# Editing an antibody Fv against a GntR-type protein

The target is the HTH gntR-type domain-containing protein from Phytohabitans rumicis.

Target sequence: MITLGCRTEAPETPMPIPMGYREIAADLRTRIEGGEYKRGEPLPTYRELAALYSVGITTMQRAIRELMFEGLVVGRQGKHLYVTEDAAP

Starting Fv, numbered sequentially along each chain: VH: EVQLVESGGGLVQPGGSLRLSCAASGFTVSNDVMTWVRQAPGKGLEWVSYILTKGDRTYYADSVKGRFTISRDNSKNTLYLQMNSLRAEDTAVYYCARYIRRDDAIIMGVWGQGTLVTVSS VL: DIQMTQSPSSLSASVGDRVTITCQASQDIGVFLNWYQQKPGKAPKLLIYDASNLYTGVPSRFSGSGSGTDFTFTISSLQPEDIATYYCQQDFESPLTFGQGTKVEIK

Backbone model:
Amino acid sequence: MITLGCRTEAPETPMPIPMGYREIAADLRTRIEGGEYKRGEPLPTYRELAALYSVGITTMQRAIRELMFEGLVVGRQGKHLYVTEDAAP
Amino acid sequence: EVQLVESGGGLVQPGGSLRLSCAASGFTVSNDVMTWVRQAPGKGLEWVSYILTKGDRTYYADSVKGRFTISRDNSKNTLYLQMNSLRAEDTAVYYCARYIRRDDAIIMGVWGQGTLVTVSS
Amino acid sequence: DIQMTQSPSSLSASVGDRVTITCQASQDIGVFLNWYQQKPGKAPKLLIYDASNLYTGVPSRFSGSGSGTDFTFTISSLQPEDIATYYCQQDFESPLTFGQGTKVEIK
């Protein structure tokens, strides 16, 4: 018999090495292209995304700026980030 | 070496049109965000427009929206600014500039020397 | 739109003086503020990017600091060749905006 106690409470993920902004941009691009975030719909806030990727706010802002320059994401002044209406791979 | 050279400036009457060119050498324009910035005589710098890496998205200052069109021809490695319905307040030196990648930043690191546009009767 | 306000509009200082220019953004722009130098008749040159990073080939007497809304640009020891107008500029969001400029002269 194998019990749940044998797995011990190892973390679901080890403390990850922080992702660089290009790695974060690539991951988020894949999620957008995969439909996790729909065209014209809001993304999580900078703070929420920084928490998701376990990075500082500045690293997250750089990743998002990369996607903005690629035309996948737009920001509204001081507000939310959105997937562009014409985001196509 | 990387260079940007603007051309096409000159004297034009209000309501007229002019097309500026920015020829690039030492890099491929299709891989970078390209930008127009202008400076009226004795005044500060004003962003005009930029175009994204594939040319599928263009962005404009409110002061030129609907009158100016940024474009690029990747086969000629050249950036353009078509300026229509010109007004006296469009009088400026027009610079093209390139956003470049520097480590973990994208920065406006390469500038042309500018071309003068004068809109006057 | 994000407004960028520089202070002072002009200044005069002696060779060797420490020069400080400030720039305020109308909203939080993180570190996405750049500093440019422009000499008369010439194109602007990038000096500092992302608030505090020195661009390649820029002398170490130039520095920048700040984040959020308040930014500072410093020349630690003013040289004769530093006579120019200096601009801050945000590229956090479109439209890109510049401060009005600070003219630096040598007494």
């Amino acid at each position: 018999m194998i019990t749940l106690g044998c797995r011990t409470e190892a973390p679901e993920t080890p403390m990850p090495i922080p992702m660089g902004y290009r790695e974060i941009a690539a991951d988020l691009r894949t999620r957008i292209e995969g439909g996790e975030y729909k065209r014209g719909e809001p993304l999580p806030t900078y703070r929420e995304l920084a928490a998701l990727y376990s990075v500082g706010i500045t690293t997250m802002q750089r990743a998002i700026r990369e996607l903005m320059f690629e035309g996948l994401v737009v920001g509204r002044q001081g507000k939310h980030l959105y997937v562009t209406e014409d985001a196509a791979p | 070496e990387v260079q940007l050279v603007e051309s096409g400036g000159g004297l034009v009457q209000p309501g007229g049109s002019l097309r500026l060119s920015c020829a690039a050498s030492g890099f491929t324009v299709s891989n970078d965000v390209m930008t127009w910035v202008r400076q009226a005589p004795g005044k500060g710098l004003e962003w005009v427009s930029y175009i994204l890496t594939k040319g599928d998205r263009t962005y404009y200052a409110d002061s030129v929206k609907g009158r100016f069109t940024i474009s690029r021809d990747n086969s000629k490695n050249t950036l353009y600014l078509q300026m229509n319905s010109l007004r006296a307040e469009d009088t400026a030196v027009y610079y093209c500039a390139r956003y470049i990648r520097r480590d973990d930043a994208i920065i406006m690191g390469v500038w042309g020397q500018g071309t003068l546009v004068t809109v006057s009767s | 739109d994000i407004q960028m306000t520089q202070s002072p509009s002009s200044l005069s200082a002696s060779v060797g003086d420490r020069v400080t220019i400030t720039c305020q953004a109308s909203q939080d722009i993180g570190v996405f503020l750049n500093w440019y130098q422009q000499k008369p008749g010439k194109a602007p040159k990038l000096l500092i990017y992302d608030a505090s990073n020195l661009y390649t080939g820029v002398p170490s007497r130039f520095s920048g600091s700040g984040s959020g809304t308040d930014f500072t640009f410093t020349i630690s020891s003013l040289q004769p060749e530093d006579i120019a107008t200096y601009y801050c500029q945000q590229d956090f969001e479109s439209p890109l905006t510049f401060g009005q400029g600070t003219k630096v002269e040598i007494k």

All structures and binding changes described here are computational predictions, not experimental observations.

## 1. Heavy Asp104Tyr and Ala105Pro

Heavy Asp104Tyr and Ala105Pro are evaluated together for their effect on binding, and the prediction is unfavorable. In the starting CDR-H3, Asp104 rests against target Tyr21 and holds target Arg62 through a salt bridge and a backbone hydrogen bond, while Ala105 only grazes Tyr21. The mutant cannot be placed reliably on the target. Either the lost charge or proline's constraint on the loop could be responsible.

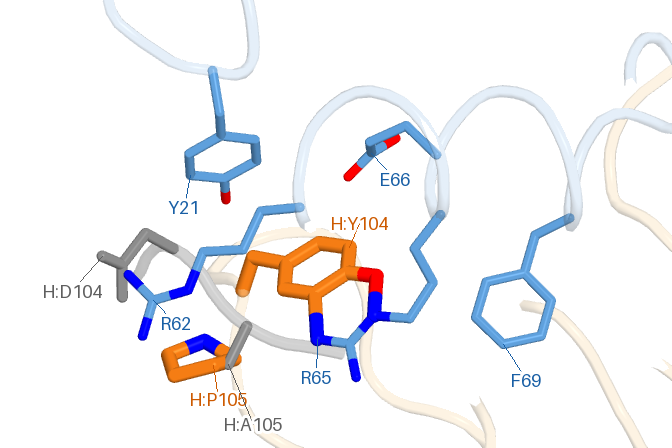
Heavy Asp104Tyr and Ala105Pro near target Tyr21, Arg62 and Arg65, with old side chains gray, new ones orange and target residues blue. In every panel, a dashed line is a polar contact in that particular model; the text goes by what most predictions agree on, which may be fewer bonds.

## 2. Heavy Arg101Gly and Asp103Met

The verdict on heavy Arg101Gly with Asp103Met is reduced predicted binding. Both original CDR-H3 residues hydrogen-bond to target Tyr21, Asp103 through its backbone, and Arg101 also forms a salt bridge with target Glu66. Glycine cannot supply that bridge, but the mutant has no dependable modelled complex and the two effects cannot be separated.

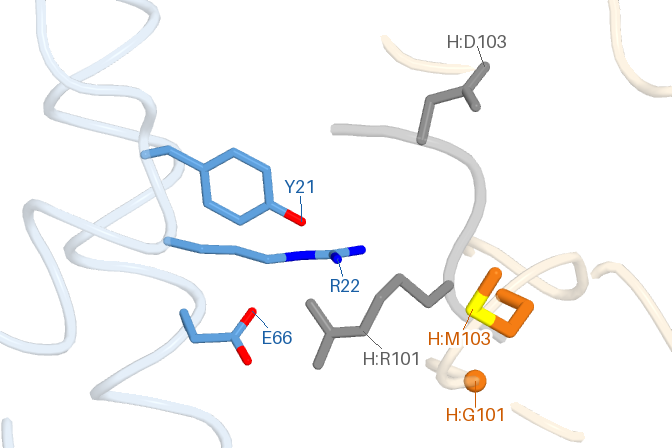
Heavy Arg101Gly and Asp103Met, overlaid on the earlier pose, with target Tyr21, Arg22 and Glu66.

## 3. Heavy Arg101Tyr

The predicted effect of heavy Arg101Tyr on binding is detrimental. The arginine lies close to the like charge of target Arg22, so a neutral replacement might relieve repulsion, but it also forfeits the bridge to target Glu66. Tyrosine apparently makes a poor trade, although its own contacts remain unresolved.

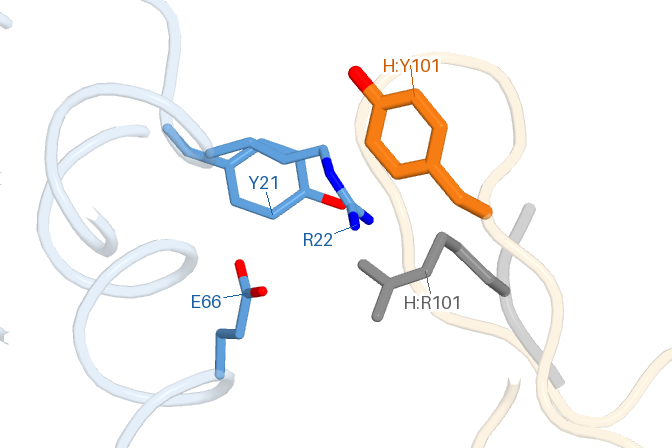
Heavy Arg101Tyr beside target Tyr21, Arg22 and Glu66.

## 4. Heavy Arg101Ser and light Val31Ile

Heavy Arg101Ser and light Val31Ile are assessed together, and the computed call is neutral. Serine gives up the bonds to target Tyr21 and Glu66 and only brushes Arg22. Meanwhile, the larger Ile31 in CDR-L1 settles against target Thr58, heavy Lys54 gains a salt bridge to target Glu70, and light Phe92 meets target Gln61. These gains may offset the loss. The starting Fv remains the best design so far.

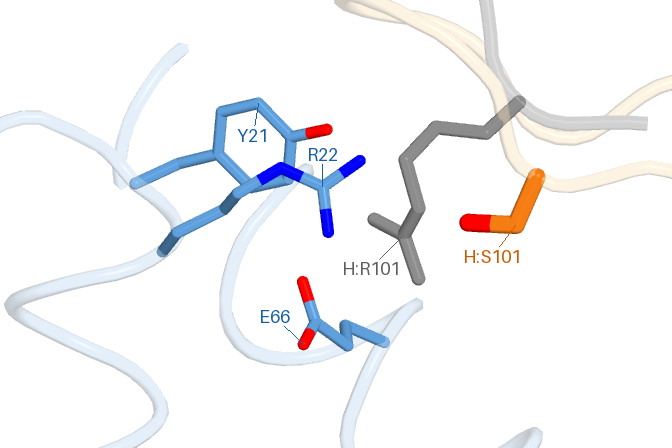
Heavy Arg101Ser beside target Tyr21, Arg22 and Glu66.

## 5. Light Asn53Gly and Asp91Glu

For light Asn53Gly with Asp91Glu, the verdict is weaker predicted binding. Asn53 in CDR-L2 hardly reaches target Arg62, whereas Asp91 in CDR-L3 forms a salt bridge with target Arg65. Glutamate keeps the charge but adds a methylene, which may spoil the geometry of that pair. No reliable complex is available to check this, and added flexibility from glycine could also contribute.

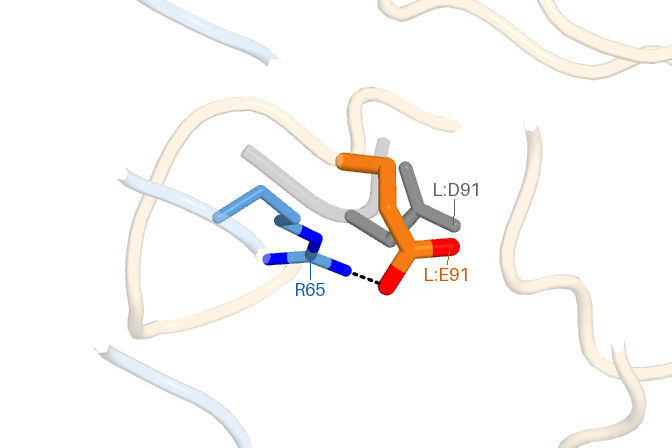
Light Asp91Glu beside target Arg65.

## 6. Heavy Tyr99Phe

The effect of heavy Tyr99Phe on binding is predicted to be unfavorable. Tyr99 in CDR-H3 lies against Phe69 on a target helix. Phenylalanine preserves the ring, yet the mutant's placement becomes uncertain. The hydroxyl therefore seems to matter, though the contacts do not show why.

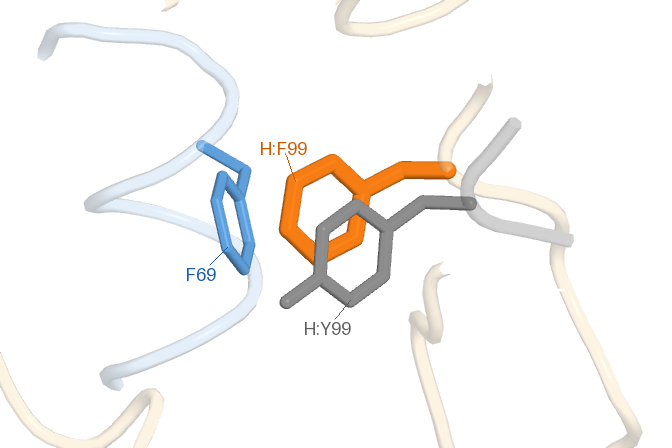
Heavy Tyr99Phe beside target Phe69.

## 7. Heavy Gly55Asn and Arg57Lys

Heavy Gly55Asn and Arg57Lys are evaluated as a pair, and the prediction is favorable. In CDR-H2, Arg57 touches target Asp86 and hydrogen-bonds to its backbone; lysine instead forms a salt bridge with Asp86 and lies against target Gly71. Asn55 lightly meets target Glu70, Gly71 and Leu72, where glycine has no lasting contact.

Elsewhere, light Asp91 gains a backbone hydrogen bond to target Arg65, and light Phe92 reaches target Gln61. Salt bridges are lost from heavy Asp104 to target Arg62 and from light Asp50 to target Arg65. A better fit of CDR-H2 plausibly outweighs these losses, though neither edit can be credited alone. Both are carried forward.

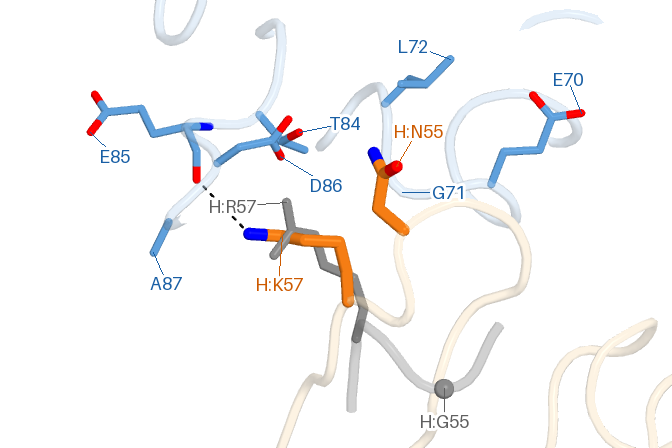
Heavy Gly55Asn and Arg57Lys near target Glu70, Gly71, Leu72 and Asp86.

## 8. Light Gln27Ser and Phe92Leu

The verdict on light Gln27Ser with Phe92Leu is improved predicted binding. In the best design so far, Gln27 of CDR-L1 only skims target Gln77 and Gly78; the shorter serine hydrogen-bonds to the Gln77 backbone. In CDR-L3, Leu92 keeps the contact with target Gln61 and exchanges Tyr46 for Gly78.

Light Glu93 also settles against target Met68 and Gly75, and heavy Asp104 gains a hydrogen bond to target Tyr21, while heavy Thr53 loses its hydrogen bonds to the backbone of target Phe69. The smaller side chains may let the light chain sit closer to the target's Gln77 loop. Both edits are kept.

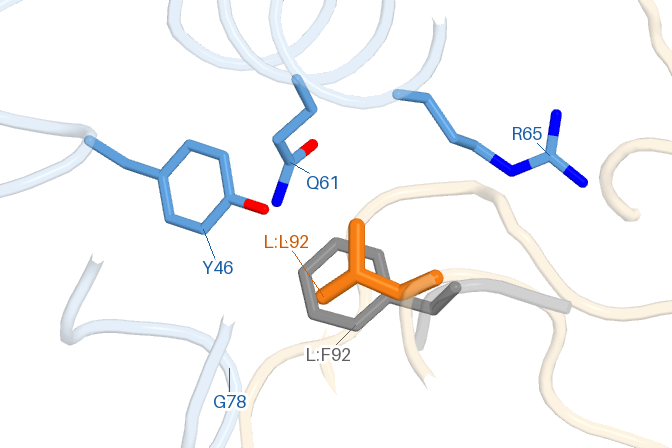
Light Phe92Leu among target Tyr46, Gln61, Arg65 and Gly78.

## 9. Heavy Asp104Trp and light Ile29Thr

The modelled effect of heavy Asp104Trp with light Ile29Thr is strongly detrimental. Tryptophan still lies against target Tyr21 and Arg62 and bonds to Tyr21 through its backbone, but offers Arg62 no opposite charge. Thr29 in CDR-L1 loses a faint contact with target Gln61.

Heavy Thr53 regains its bonds to target Phe69, but light Ser27 releases target Gln77, and light Glu93 leaves target Met68 and Gly75. This suggests a shift of the Fv that either edit could cause.

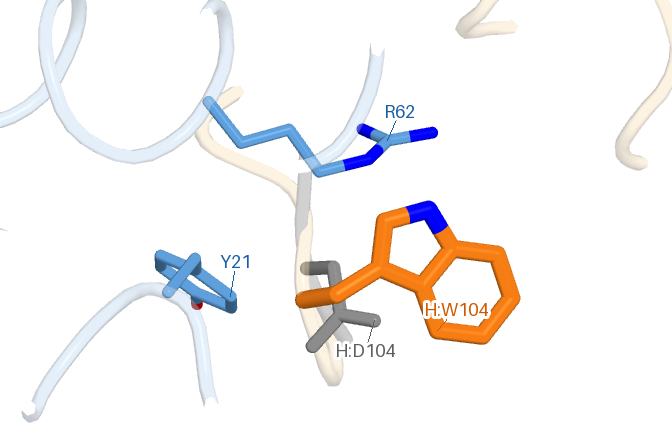
Heavy Asp104Trp beside target Tyr21 and Arg62.

## 10. Heavy Arg101Ser

Heavy Arg101Ser is now evaluated alone, and the prediction is strongly unfavorable. It removes arginine's salt bridge to target Glu66 and hydrogen bond to target Tyr21, and no trustworthy complex emerges. Mutant 4 tolerates the same edit, but with light Val31Ile and in the starting background. The need for this arginine thus appears to depend on the rest of the interface.

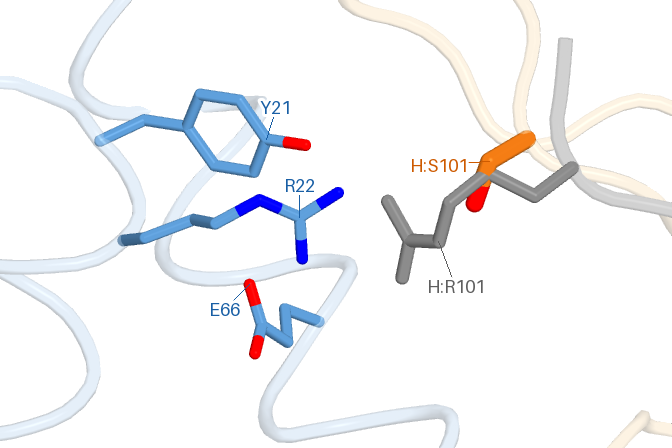
Heavy Arg101Ser with target Tyr21, Arg22 and Glu66.

## 11. Heavy Ile106Pro

The verdict on heavy Ile106Pro is greatly reduced predicted binding. Ile106 in CDR-H3 rests on target Phe69 and makes a backbone hydrogen bond to target Arg65. Proline lacks an amide hydrogen and restricts the backbone, so it could disturb both interactions, although the mutant's arrangement is unresolved.

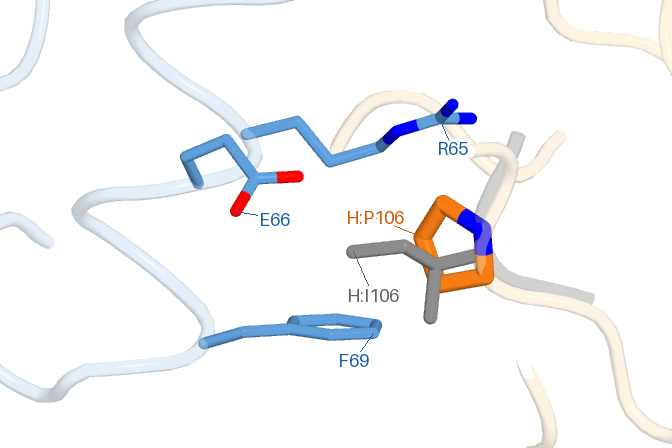
Heavy Ile106Pro near target Arg65, Glu66 and Phe69.

## 12. Light Ser27His and Gly30Thr

The predicted effect of light Ser27His with Gly30Thr is severely detrimental. In CDR-L1, Ser27 bonds to the backbone of target Gln77 and Gly30 just reaches target Gln61. The mutant finds no well-defined position. Both replacements add bulk, so crowding or a changed loop shape is a reasonable inference.

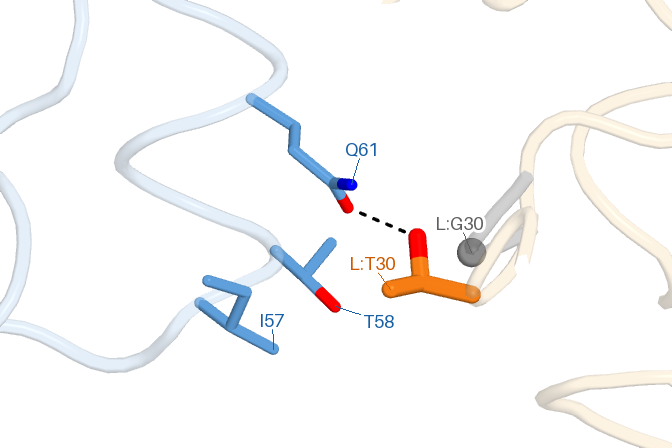
Light Gly30Thr near target Ile57, Thr58 and Gln61.

## 13. Heavy Thr53Pro

Heavy Thr53Pro is assessed for its effect on binding, and the computed call is favorable. Threonine and proline both only graze target Phe69, and heavy Lys54 loses its contact with target Glu70, so the contacts do not explain the gain. Proline may hold CDR-H2 in a suitable shape. The edit joins the best design so far.

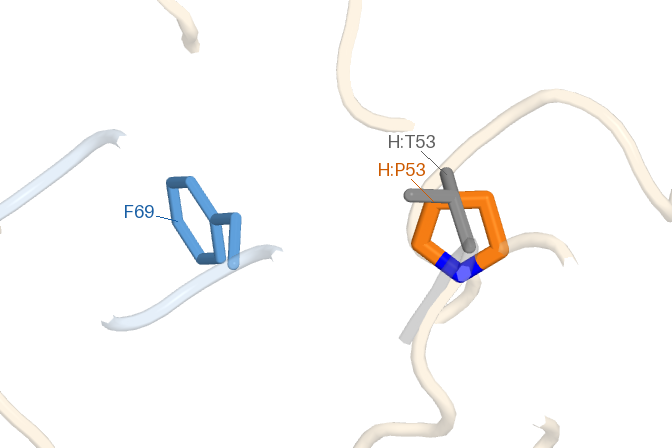
Heavy Thr53Pro beside target Phe69.

## 14. Heavy Tyr59Thr

The verdict on heavy Tyr59Thr is essentially unchanged predicted binding. Tyr59 in CDR-H2 makes glancing contacts with target Met68, Gly71, Val74 and Thr84, which threonine does not maintain. The bridge from heavy Lys57 to target Asp86 and the contact of light Glu93 with target Met68 also disappear, suggesting that neither is indispensable. The edit is not kept.

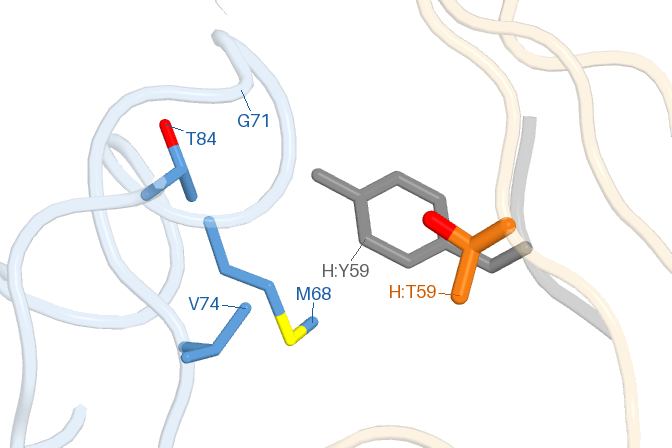
Heavy Tyr59Thr near target Met68, Gly71, Val74 and Thr84.

## 15. Heavy Asn55Lys and light Phe32Asp

The expected effect of heavy Asn55Lys with light Phe32Asp is strongly detrimental. Asn55 by now hydrogen-bonds to the backbone of target Glu70, and Phe32 in CDR-L1 lies across target Gln61, Arg62 and Arg65. Aspartate complements the arginines in charge but lacks the ring's broad surface. That loss may matter, but the mutant cannot be positioned with confidence and the lysine may share the blame.

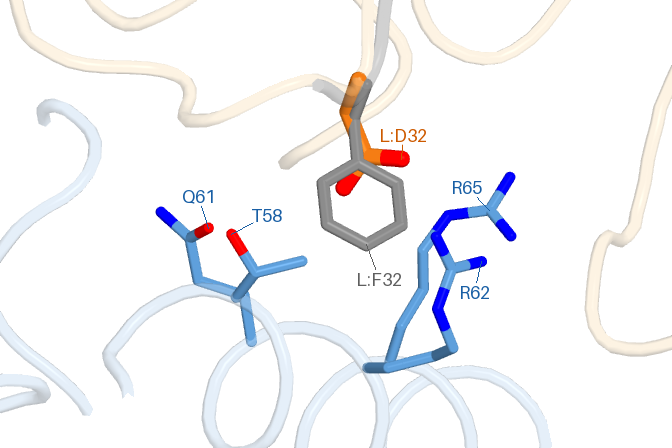
Light Phe32Asp, overlaid on the earlier pose, with target Thr58, Gln61, Arg62 and Arg65.

## 16. Heavy Tyr50Leu and light Phe32Arg

Heavy Tyr50Leu and light Phe32Arg are evaluated together, and the prediction is highly unfavorable. The first removes a CDR-H2 ring that rests on target Phe69; the second replaces the ring beside target Arg62 and Arg65 with a positive charge. Lost packing and repulsion are both plausible causes, with no reliable complex to distinguish them.

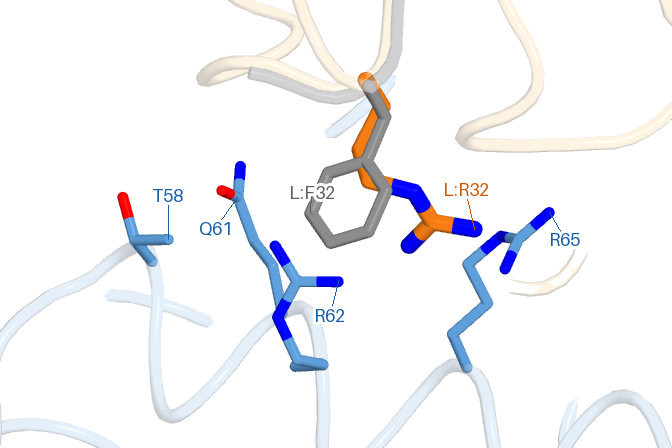
Light Phe32Arg, overlaid on the earlier pose, with target Thr58, Gln61, Arg62 and Arg65.

## 17. Heavy Arg101Tyr and light Glu93Leu

For heavy Arg101Tyr with light Glu93Leu, the verdict is much weaker predicted binding. Glu93 in CDR-L3 lies along target Met68, Gly75 and Arg76 and hydrogen-bonds to the backbone of target Gln77 and Gly78. A leucine side chain cannot make those bonds, and tyrosine again removes the bridge to target Glu66. The new contacts are uncertain, and both losses may contribute.

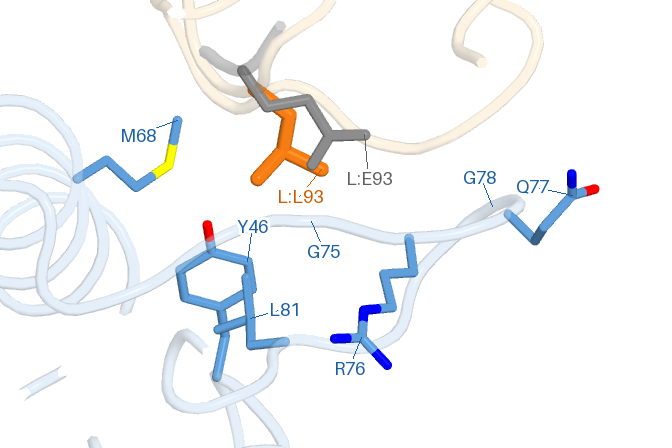
Light Glu93Leu near target Met68, Gly75, Arg76, Gln77 and Gly78.

## 18. Heavy Tyr50Leu and Asp103Ser

The computed effect of heavy Tyr50Leu with Asp103Ser is strongly detrimental, and the mutant has no settled placement. Asp103 in CDR-H3 makes no persistent target contact at this stage, whereas Tyr50 lies against target Phe69. Losing the ring is the likelier cause, although Asp103 could support its loop indirectly.

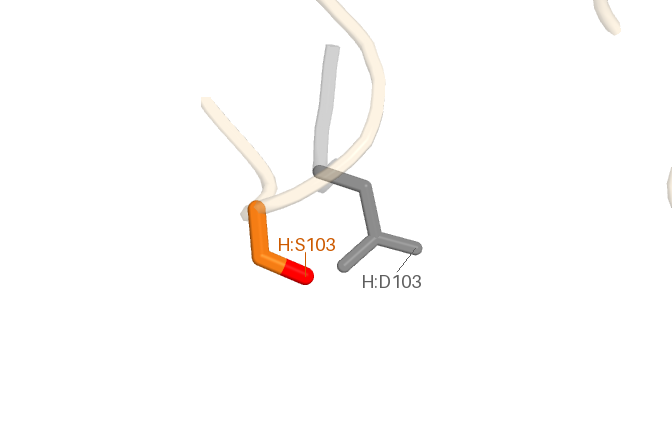
Heavy Asp103Ser, overlaid on the earlier pose, with no target residue near enough to be drawn.

## The final design and what the target favors

The best design overall is mutant 13, which carries heavy Thr53Pro, Gly55Asn and Arg57Lys with light Gln27Ser and Phe92Leu. It is predicted to bind far better than the starting Fv, and its interface is modelled with confidence.

Final Fv: VH: EVQLVESGGGLVQPGGSLRLSCAASGFTVSNDVMTWVRQAPGKGLEWVSYILPKNDKTYYADSVKGRFTISRDNSKNTLYLQMNSLRAEDTAVYYCARYIRRDDAIIMGVWGQGTLVTVSS VL: DIQMTQSPSSLSASVGDRVTITCQASSDIGVFLNWYQQKPGKAPKLLIYDASNLYTGVPSRFSGSGSGTDFTFTISSLQPEDIATYYCQQDLESPLTFGQGTKVEIK

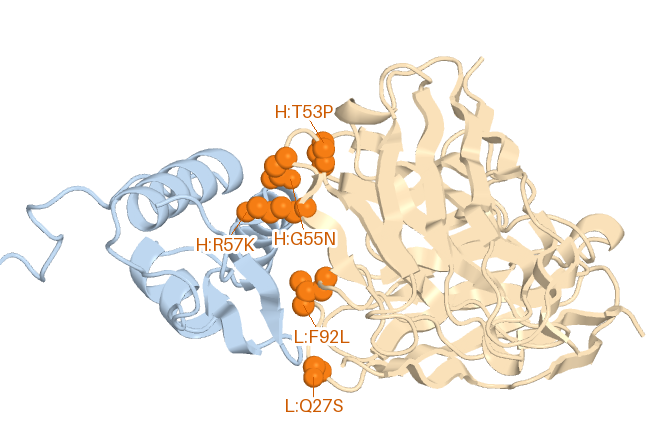
The final complex, with the target pale blue, the binder pale orange and side chains that differ from the start as orange spheres.

The predictions favor aromatic and aliphatic side chains around target Phe69, supplied by heavy Val33, Tyr50, Leu52, Tyr99 and Ile106. Along the same helix they favor complementary charges: heavy Asp104 and light Asp50 near target Arg62, light Asp91 at target Arg65, and heavy Arg101 at target Glu66. The ring of light Phe32 covers both of those target arginines.

Around this core, the favored design bonds to the target's backbone through polar residues, with light Ser27 and Glu93 at the Gln77 loop and heavy Asn55 and Lys57 at Glu70, Gly71 and Asp86. It also has leucine at light 92 and proline at heavy 53. Of the retained edits, only that proline is tested alone.

The predictions argue against proline at heavy 106, removing the hydroxyl of heavy Tyr99, and replacing heavy Arg101 without compensation. With less certainty, since the edits come in pairs, they also discourage large aromatics at heavy 104, added bulk at light 27 and 30, a longer acid at light 91, a nonpolar residue at light 93, and loss of the rings at heavy 50 and light 32.